# Reviewing a minibinder for a bacterial DNA methyltransferase of alkylation repair

This site asks a binder to cover exposed aromatic and aliphatic side chains while accommodating the arginines and lysines around them. Greasy contacts must be made without leaving those charges buried and unpaired. The target was a bacterial methylated-DNA--[protein]-cysteine S-methyltransferase, and the binder had 63 residues in three helices.

Target sequence: MGNNRKLQERGRGHHTWWQKSEDKRGKGVQIDYMVVENSLGWLLVAATQQGTCSVMLGDSESDLLGELQQKFPRARITRDEQKLKSQVEILLACLAGRQPSLGSPLDEQGTPFQRRVWEELRSIPRGTTISYSELAKRIDRPKAVRAVASACARNPVAIITPCHRVVRLNGDLGGYRWGLERKRRLLAAEQA

Starting binder: MSEEELDELYVEAQVEMSEALEAILNNPNASEEEKADARRKLEELDRGVTPAEFAQMVAEFLQ

Here is the predicted structure of the unmutated complex.
């Protein structure tokens, strides 16, 4: 426990600073979204002017819209199926195990560490998995396995940022923000 | 201090908390209540915590 005072000071400082940033999420931003039913339930895709900012899987359309609104409480959020149709078609192909090229940019909102993790996730090939500890090593942070797992759990863009491809060393699936059954089915589809 | 530097300190703090909690699990003199609390906190860290939740965890740990 030799670093208890430093730990307290670091935790307190980070909390205050980030709380102010979160209160302004989405201010002055337009977010367009589309939601569709599919074999895994419902899929929501949302984008800012900068790119795709959210891809979520869930059990109902209203729950997913609620999650989007909570994530961007100050944004103007509008359904626009014509704008998002091509991204949705690409994502539905990915659910079937295909890997079409996503031609549009991402606008992933997160800390620098989270963005490093999410970028490294995108290097994991379809049909393969790595462990959380291997992912931590790949970003030069081998001691930060739990922080890496936390960043995976905070992944804003399902499927495109393939956090479903990270598992525990013993082969257990670990966690998945959108449910372990969906994780299992995504991995199985990628083997086909 | 830059956003990256603050984020780095946060990641370092999470590593230190994890190590402290694991030390409790490996301490033969720790009570079963202390070990159960450490396991719960490690599970919270594994699922991911907000900055507010982490600050609360640190405050509770240092009591």
């Amino acid at each position: 426990m030799g670093n208890n005072r430093k730990l307290q000071e670091r935790g307190r400082g980070h909390h205050t600073w980030w709380q102010k940033s979160e209160d302004k999420r989405g201010k002055g931003v337009q977010i367009d979204y589309m939601v569709v039913e599919n074999s895994l339930g419902w899929l929501l895709v949302a984008a800012t002017q900068q790119g795709t900012c959210s891809v979520m899987l869930g059990d109902s359309e209203s729950d997913l819209l609620g999650e989007l609104q909570q994530k961007f409480p100050r944004a103007r959020i509008t359904r626009d199926e014509q704008k998002l149709k091509s991204q949705v078609e690409i994502l539905l192909a990915c659910l079937a195990g295909r890997q079409p090229s996503l031609g549009s940019p991402l606008d992933e909102q997160g800390t620098p560490f989270q963005r490093r993790v999410w970028e490294e996730l995108r290097s994991i090939p379809r049909g393969t998995t790595i462990s959380y500890s291997e992912l931590a090593k790949r970003i030069d942070r081998p001691k930060a396995v739990r922080a890496v797992a936390s960043a995976c759990a905070r992944n804003p863009v399902a499927i495109i940022t393939p956090c479903h491809r990270v598992v525990r060393l013993n082969g257990d699936l670990g966690g998945y923000r959108w449910g372990l059954e969906r994780k299992r089915r995504l991995l199985a589809a990628e083997q086909a | 201090m830059s956003e990256e530097e603050l984020d780095e300190l946060y990641v370092e703090a999470q590593v230190e908390m994890s190590e402290a909690l694991e030390a409790i699990l490996n301490n033969p003199n720790a009570s079963e209540e202390e070990k159960a609390d450490a396991r719960r906190k490690l599970e919270e860290l594994d699922r991911g915590v907000t900055p507010a939740e982490f600050a609360q965890m640190v405050a509770e740990f240092l009591q």

All structures and effects on binding here are a model's estimates, presumably reasonable but never measured. Each round was compared with the reference, the best design up to that point. Edits always refer to binder residues.

## Round 1: D7K/E8D

D7K/E8D was computed to be unfavorable, and the starting design remained the reference. Binder Asp7 had rested against target Pro112 and Phe113, hydrogen-bonding to the Phe113 backbone, while binder Glu8 formed a salt bridge with target Arg141. The variant could not be placed reliably. Lysine cannot accept a hydrogen bond as a carboxylate does, and aspartate has less reach than glutamate, so either edit may have hurt.

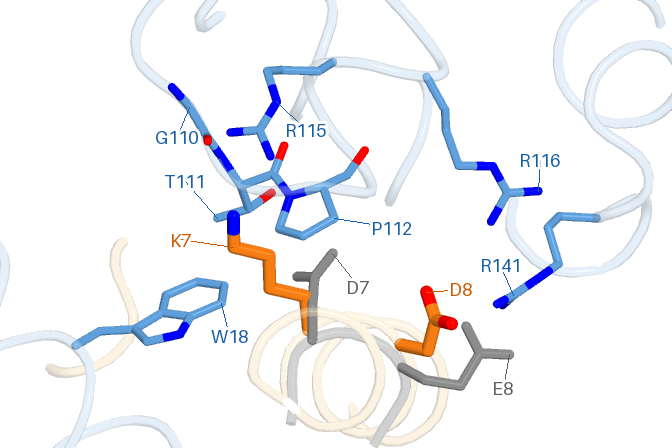
D7K/E8D overlaid on the reference pose near target Pro112, Arg115 and Arg141, with old side chains gray, new ones orange and target residues blue. These views use one predicted model apiece and draw its polar contacts as dashes; a bond that most other predictions lack is treated as absent in the text.

## Round 2: L9K/L62E

L9K/L62E was computed to be roughly neutral and was not kept. Binder Leu62 had lain against target Asn4 and Gln8, whereas Glu62 only grazed target Lys6. Binder position 9 traded a faint contact with target Arg10 for one with Trp17. The pose shifted, suggesting that another placement served about as well.

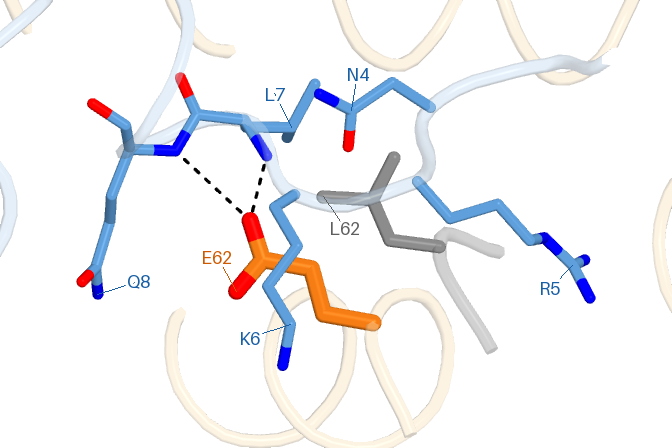
L62E beside target Asn4, Lys6 and Gln8.

## Round 3: Y10L/L45F/F54Y

The computed effect of Y10L/L45F/F54Y was negligible, so the reference stood. Binder Leu10 gave up tyrosine's contact with target His14, and Phe45 met target Arg146 as leucine had. Binder Tyr54 exchanged contact with target Gly11 for a hydrogen bond to Ser150. Elsewhere, the salt bridge from binder Glu16 to target Arg10 disappeared. Gains and losses may have cancelled.

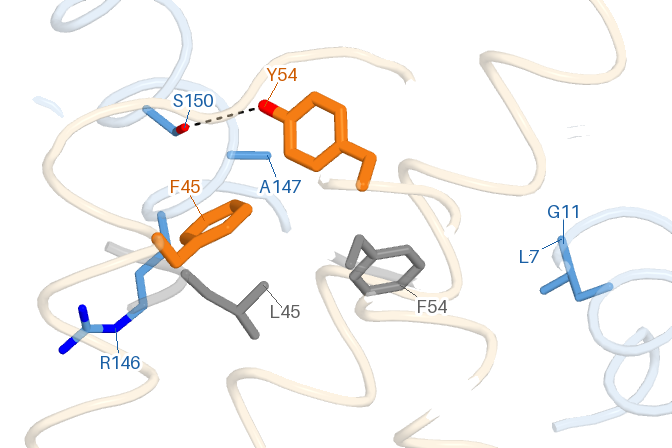
L45F/F54Y with target Gly11, Arg146 and Ser150.

## Round 4: E4D/L9A/D46Q

Together, E4D/L9A/D46Q were computed to be unfavorable and were dropped. Binder Glu4 had touched target Pro112, Leu9 had been peripheral, and Asp46 had paired with target Arg146. No dependable pose emerged. Glutamine cannot form that salt bridge, but the blame could equally lie with the shortened side chains on the binder's first helix.

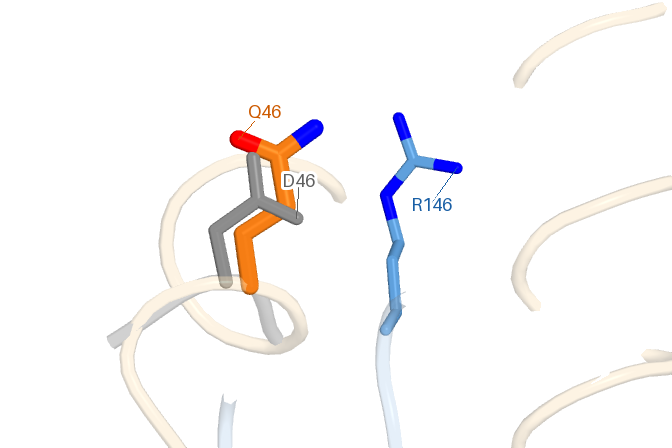
D46Q superimposed on the reference pose beside target Arg146.

## Round 5: A13Q/E22A

A13Q/E22A was rejected after being computed to be unfavorable. The variant's placement was uncertain, leaving only the old contacts as a guide. Alanine removed the carboxylate through which binder Glu22 paired with target Arg146. Glutamine added bulk where binder Ala13 had just brushed target Leu7 and Arg10, possibly crowding them.

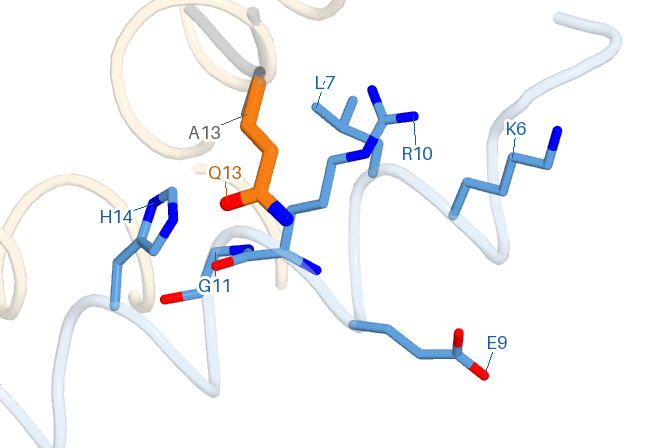
A13Q overlaid on the reference pose near target Leu7, Arg10 and Gly11.

## Round 6: L9V/S18W/L42A

For L9V/S18W/L42A, the computed effect was unfavorable, and the reference was retained. Binder Ser18 had skimmed target Arg146, while Leu42 leaned on it. The variant found no convincing pose. A bulky indole and a truncated leucine may have spoiled the fit around that arginine, and β-branched valine at binder position 9 is a poorer helix former than leucine.

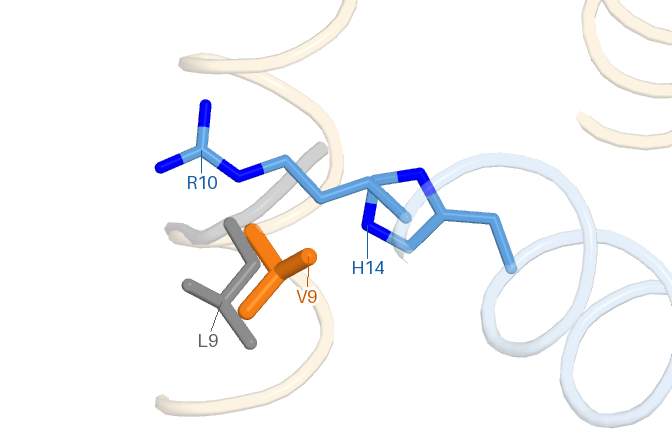
L9V near target Arg10 and His14.

## Round 7: Y10F/S18D/R47Q

Y10F/S18D/R47Q was computed to be favorable and became the reference. Where binder Ser18 had hardly reached target Arg146, Asp18 lay against it and formed a salt bridge. Binder Phe10 kept tyrosine's contact with target His14, and Gln47 remained at the fringe, near target Ser150, Ala153 and Arg154. The new ion pair is a plausible cause, although removing a positive charge near a basic surface could also have helped.

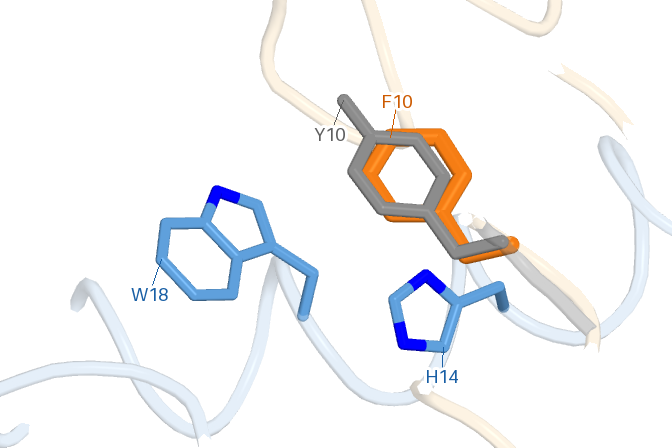
Y10F beside target His14 and Trp18.

## Round 8: L42M/L45M

L42M/L45M was computed to be strongly favorable, and both edits were carried forward. Binder Met42 preserved leucine's contact with target Arg146. Binder Leu45 had only grazed Arg146 and Ser150 in the reference, but Met45 settled against the arginine and made a backbone hydrogen bond with the serine. Unbranched, flexible methionine may follow arginine's aliphatic stem better than leucine does. Binder Gln14 also reached target Ala147, while Gly48 lost a backbone hydrogen bond with target Arg154.

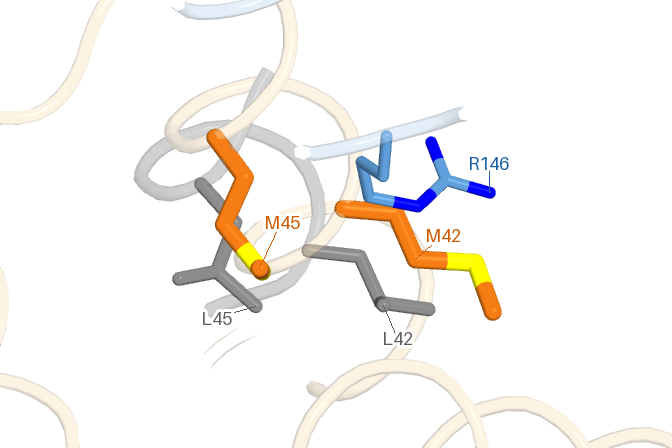
L42M/L45M around target Arg146.

## Round 9: F10H/V11F/G48V

The combination F10H/V11F/G48V was computed to be strongly unfavorable and was discarded. The binder adopted a different pose, with position 10 moving from target His14 to Pro112. Binder Val11 had rested on target Phe113, whereas Phe11 also spread onto Pro112, Arg116 and Arg141. Binder Val48 lost glycine's light contact with the target. The larger ring may not have fitted the original arrangement, or valine may have strained the binder's loop.

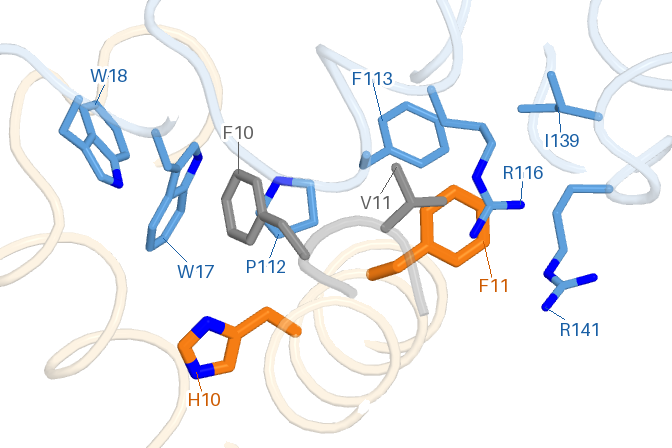
F10H/V11F near target Pro112, Phe113, Arg116 and Arg141.

## Round 10: L6R/Q14M/N26A

With L6R/Q14M/N26A, the computed change was favorable, and this variant took over as the reference. Binder Leu6 had contacted target His14 and Trp17; Arg6 lay against Trp17 and Trp18 and hydrogen-bonded to the target's Thr16 backbone. Arginine can stack on indole rings while donating hydrogen bonds, which may explain the gain. However, binder Met14 also offered target Ala147 a less polar partner than glutamine. Binder Ala26 stayed off the interface but may have steadied its helix.

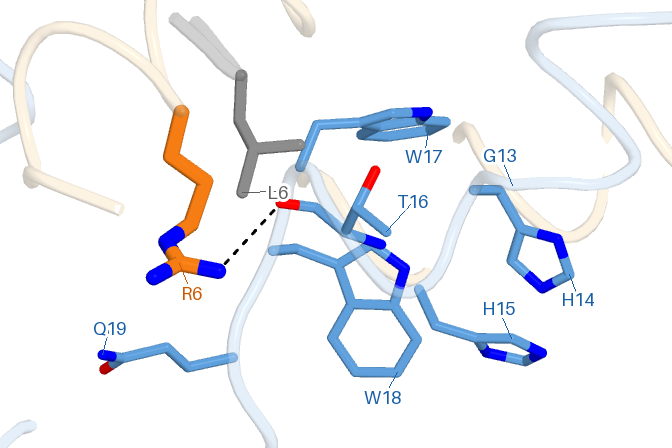
L6R with target Thr16, Trp17 and Trp18.

## Round 11: E4L/D18E

E4L/D18E was computed to be unfavorable and went no further. Binder Leu4 made fuller contact with target Pro112 than glutamate had. Binder Glu18 still touched target Arg146 but replaced aspartate's salt bridge with a hydrogen bond to the arginine's backbone. Binder Met45 also lost its bond with target Ser150. The extra methylene may have carried the carboxylate out of position.

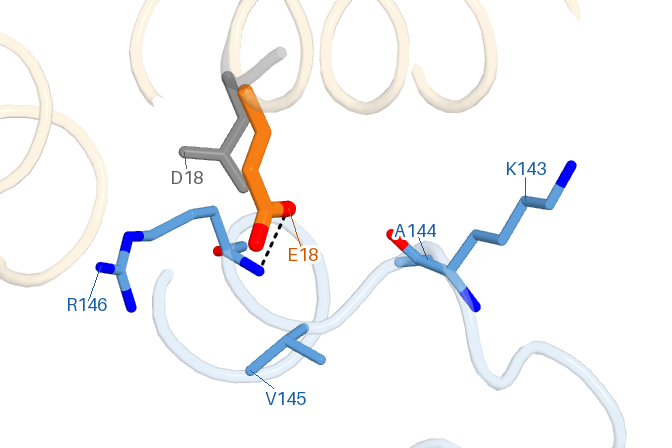
D18E beside target Lys143, Ala144 and Arg146.

## Round 12: E3W/E16F/G48H

A strongly unfavorable effect was computed for E3W/E16F/G48H, leaving the reference unchanged. Binder Trp3 extended glutamate's contact with target Pro112 to Trp18 and Gln19, and His48 reached target Arg154. Binder Phe16, however, lost glutamate's contacts with target Lys6, Leu7 and Arg10, including the Arg10 salt bridge. The pose shifted, and binder Glu22 parted from target Arg146. The new aromatic contacts apparently could not compensate.

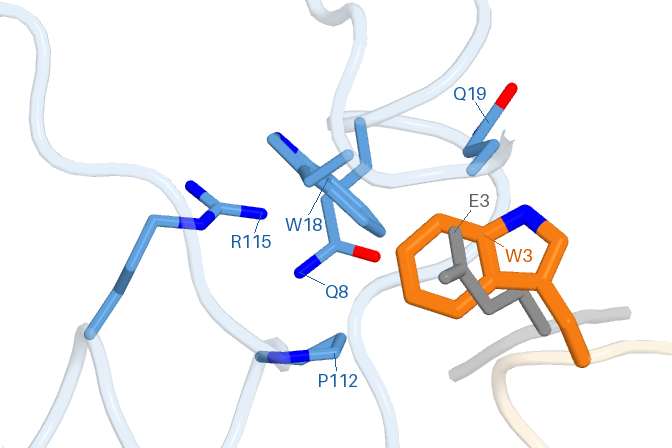
E3W near target Trp18, Gln19 and Pro112, with the reference superimposed on the variant.

## Round 13: R6E/D7E/A13L

R6E/D7E/A13L was set aside, having been computed to be strongly unfavorable. Binder Glu6 retained target Trp17 but lost arginine's contacts with Thr16 and Trp18. Binder Glu7 kept aspartate's contacts and added a hydrogen bond to target Thr111. Binder Leu13 pressed against target Lys6, Leu7, Arg10 and Gly11, while its neighbors Glu16 and Met17 lost the Arg10 salt bridge and the Leu7 contact, respectively. The leucine may have acted as a wedge.

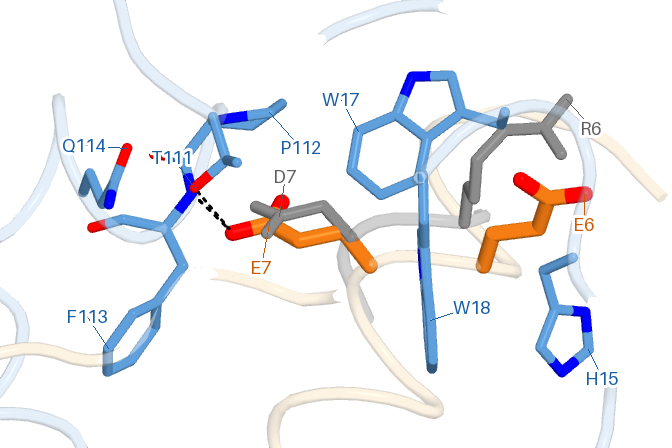
R6E/D7E with target Trp17, Trp18, Thr111 and Phe113.

## Round 14: A13G/D46S/M57L

A13G/D46S/M57L was computed to make little difference and was not adopted. Binder Gly13 skimmed target Leu7 and Arg10 as alanine had, and position 57 remained away from the target. Binder Ser46 replaced aspartate's salt bridge to target Arg146 with a hydrogen bond. A charge there therefore seemed dispensable, perhaps because binder Asp18 and Glu22 already served that arginine.

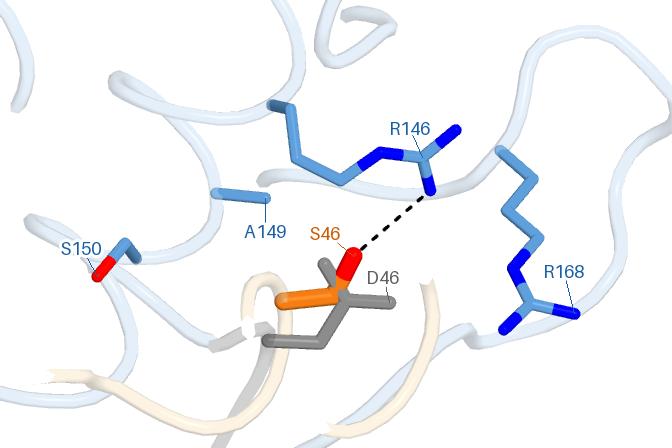
D46S near target Arg146, Ala149 and Ser150.

## Round 15: D7E/D46H

The pair D7E/D46H was computed to be strongly unfavorable and was not retained. Binder Glu7 bonded to target Thr111 but lost aspartate's hydrogen bond to the Phe113 backbone. Binder His46 abandoned target Arg146 for Tyr132, Ala149, Arg168 and Gly174, and Met45 lost its bond with target Ser150. Since serine had been tolerated at binder position 46, histidine's bulk seems likelier to blame than the missing charge. Glu7, present in round 13 too, was also suspect.

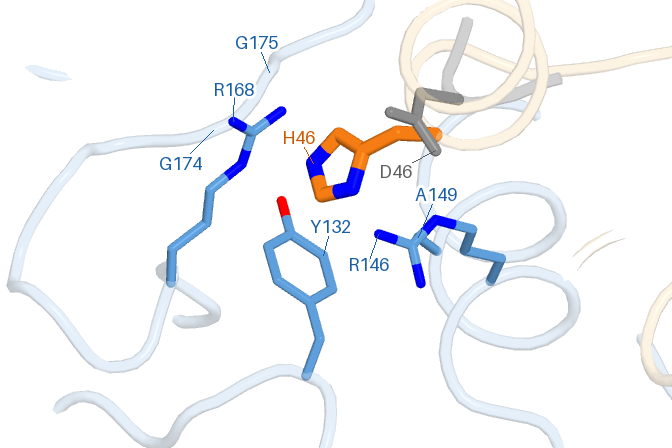
D46H among target Tyr132, Arg146, Ala149 and Arg168.

## What the predictions favor

The best design came from round 10 and carried L6R/Y10F/Q14M/S18D/N26A/L42M/L45M/R47Q. It was computed to be much more favorable than the start, with a confidently modelled interface. Because edits came in groups, none can be credited alone.

Final binder: MSEEERDELFVEAMVEMDEALEAILANPNASEEEKADARRKMEEMDQGVTPAEFAQMVAEFLQ

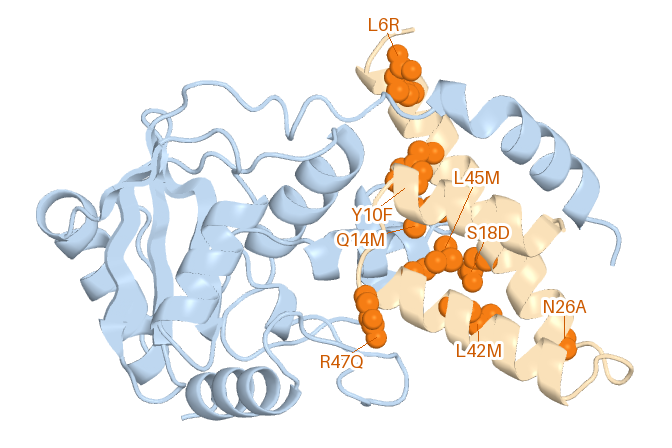
The final complex, with the target pale blue, the binder pale orange and side chains that differ from the start as orange spheres.

The predictions favor surrounding target Arg146 with acidic and flexible nonpolar side chains: binder Asp18 and Glu22 for its charge, with Met42 and Met45 alongside. Binder position 46 appears to suit a small polar residue, either aspartate or serine.

On the target's Trp17 and Trp18, the preferred design placed binder Arg6, with Phe10 and Phe54 also covering Trp17. Binder Asp7 and Val11 suited the target's Pro112–Phe113 patch, and Met14 covered target Ala147. Binder Glu16 paired with target Arg10, beside nonpolar contacts from binder Met17, Phe61 and Leu62 to target Leu7.

The predictions argue for caution with lengthening binder Asp7 or Asp18, removing the acids at 16 or 22, or adding bulk at 11, 13, 46 or 48. Several variants gained contacts at an edited residue yet fared worse as a whole, so an added contact is best weighed against those it displaces.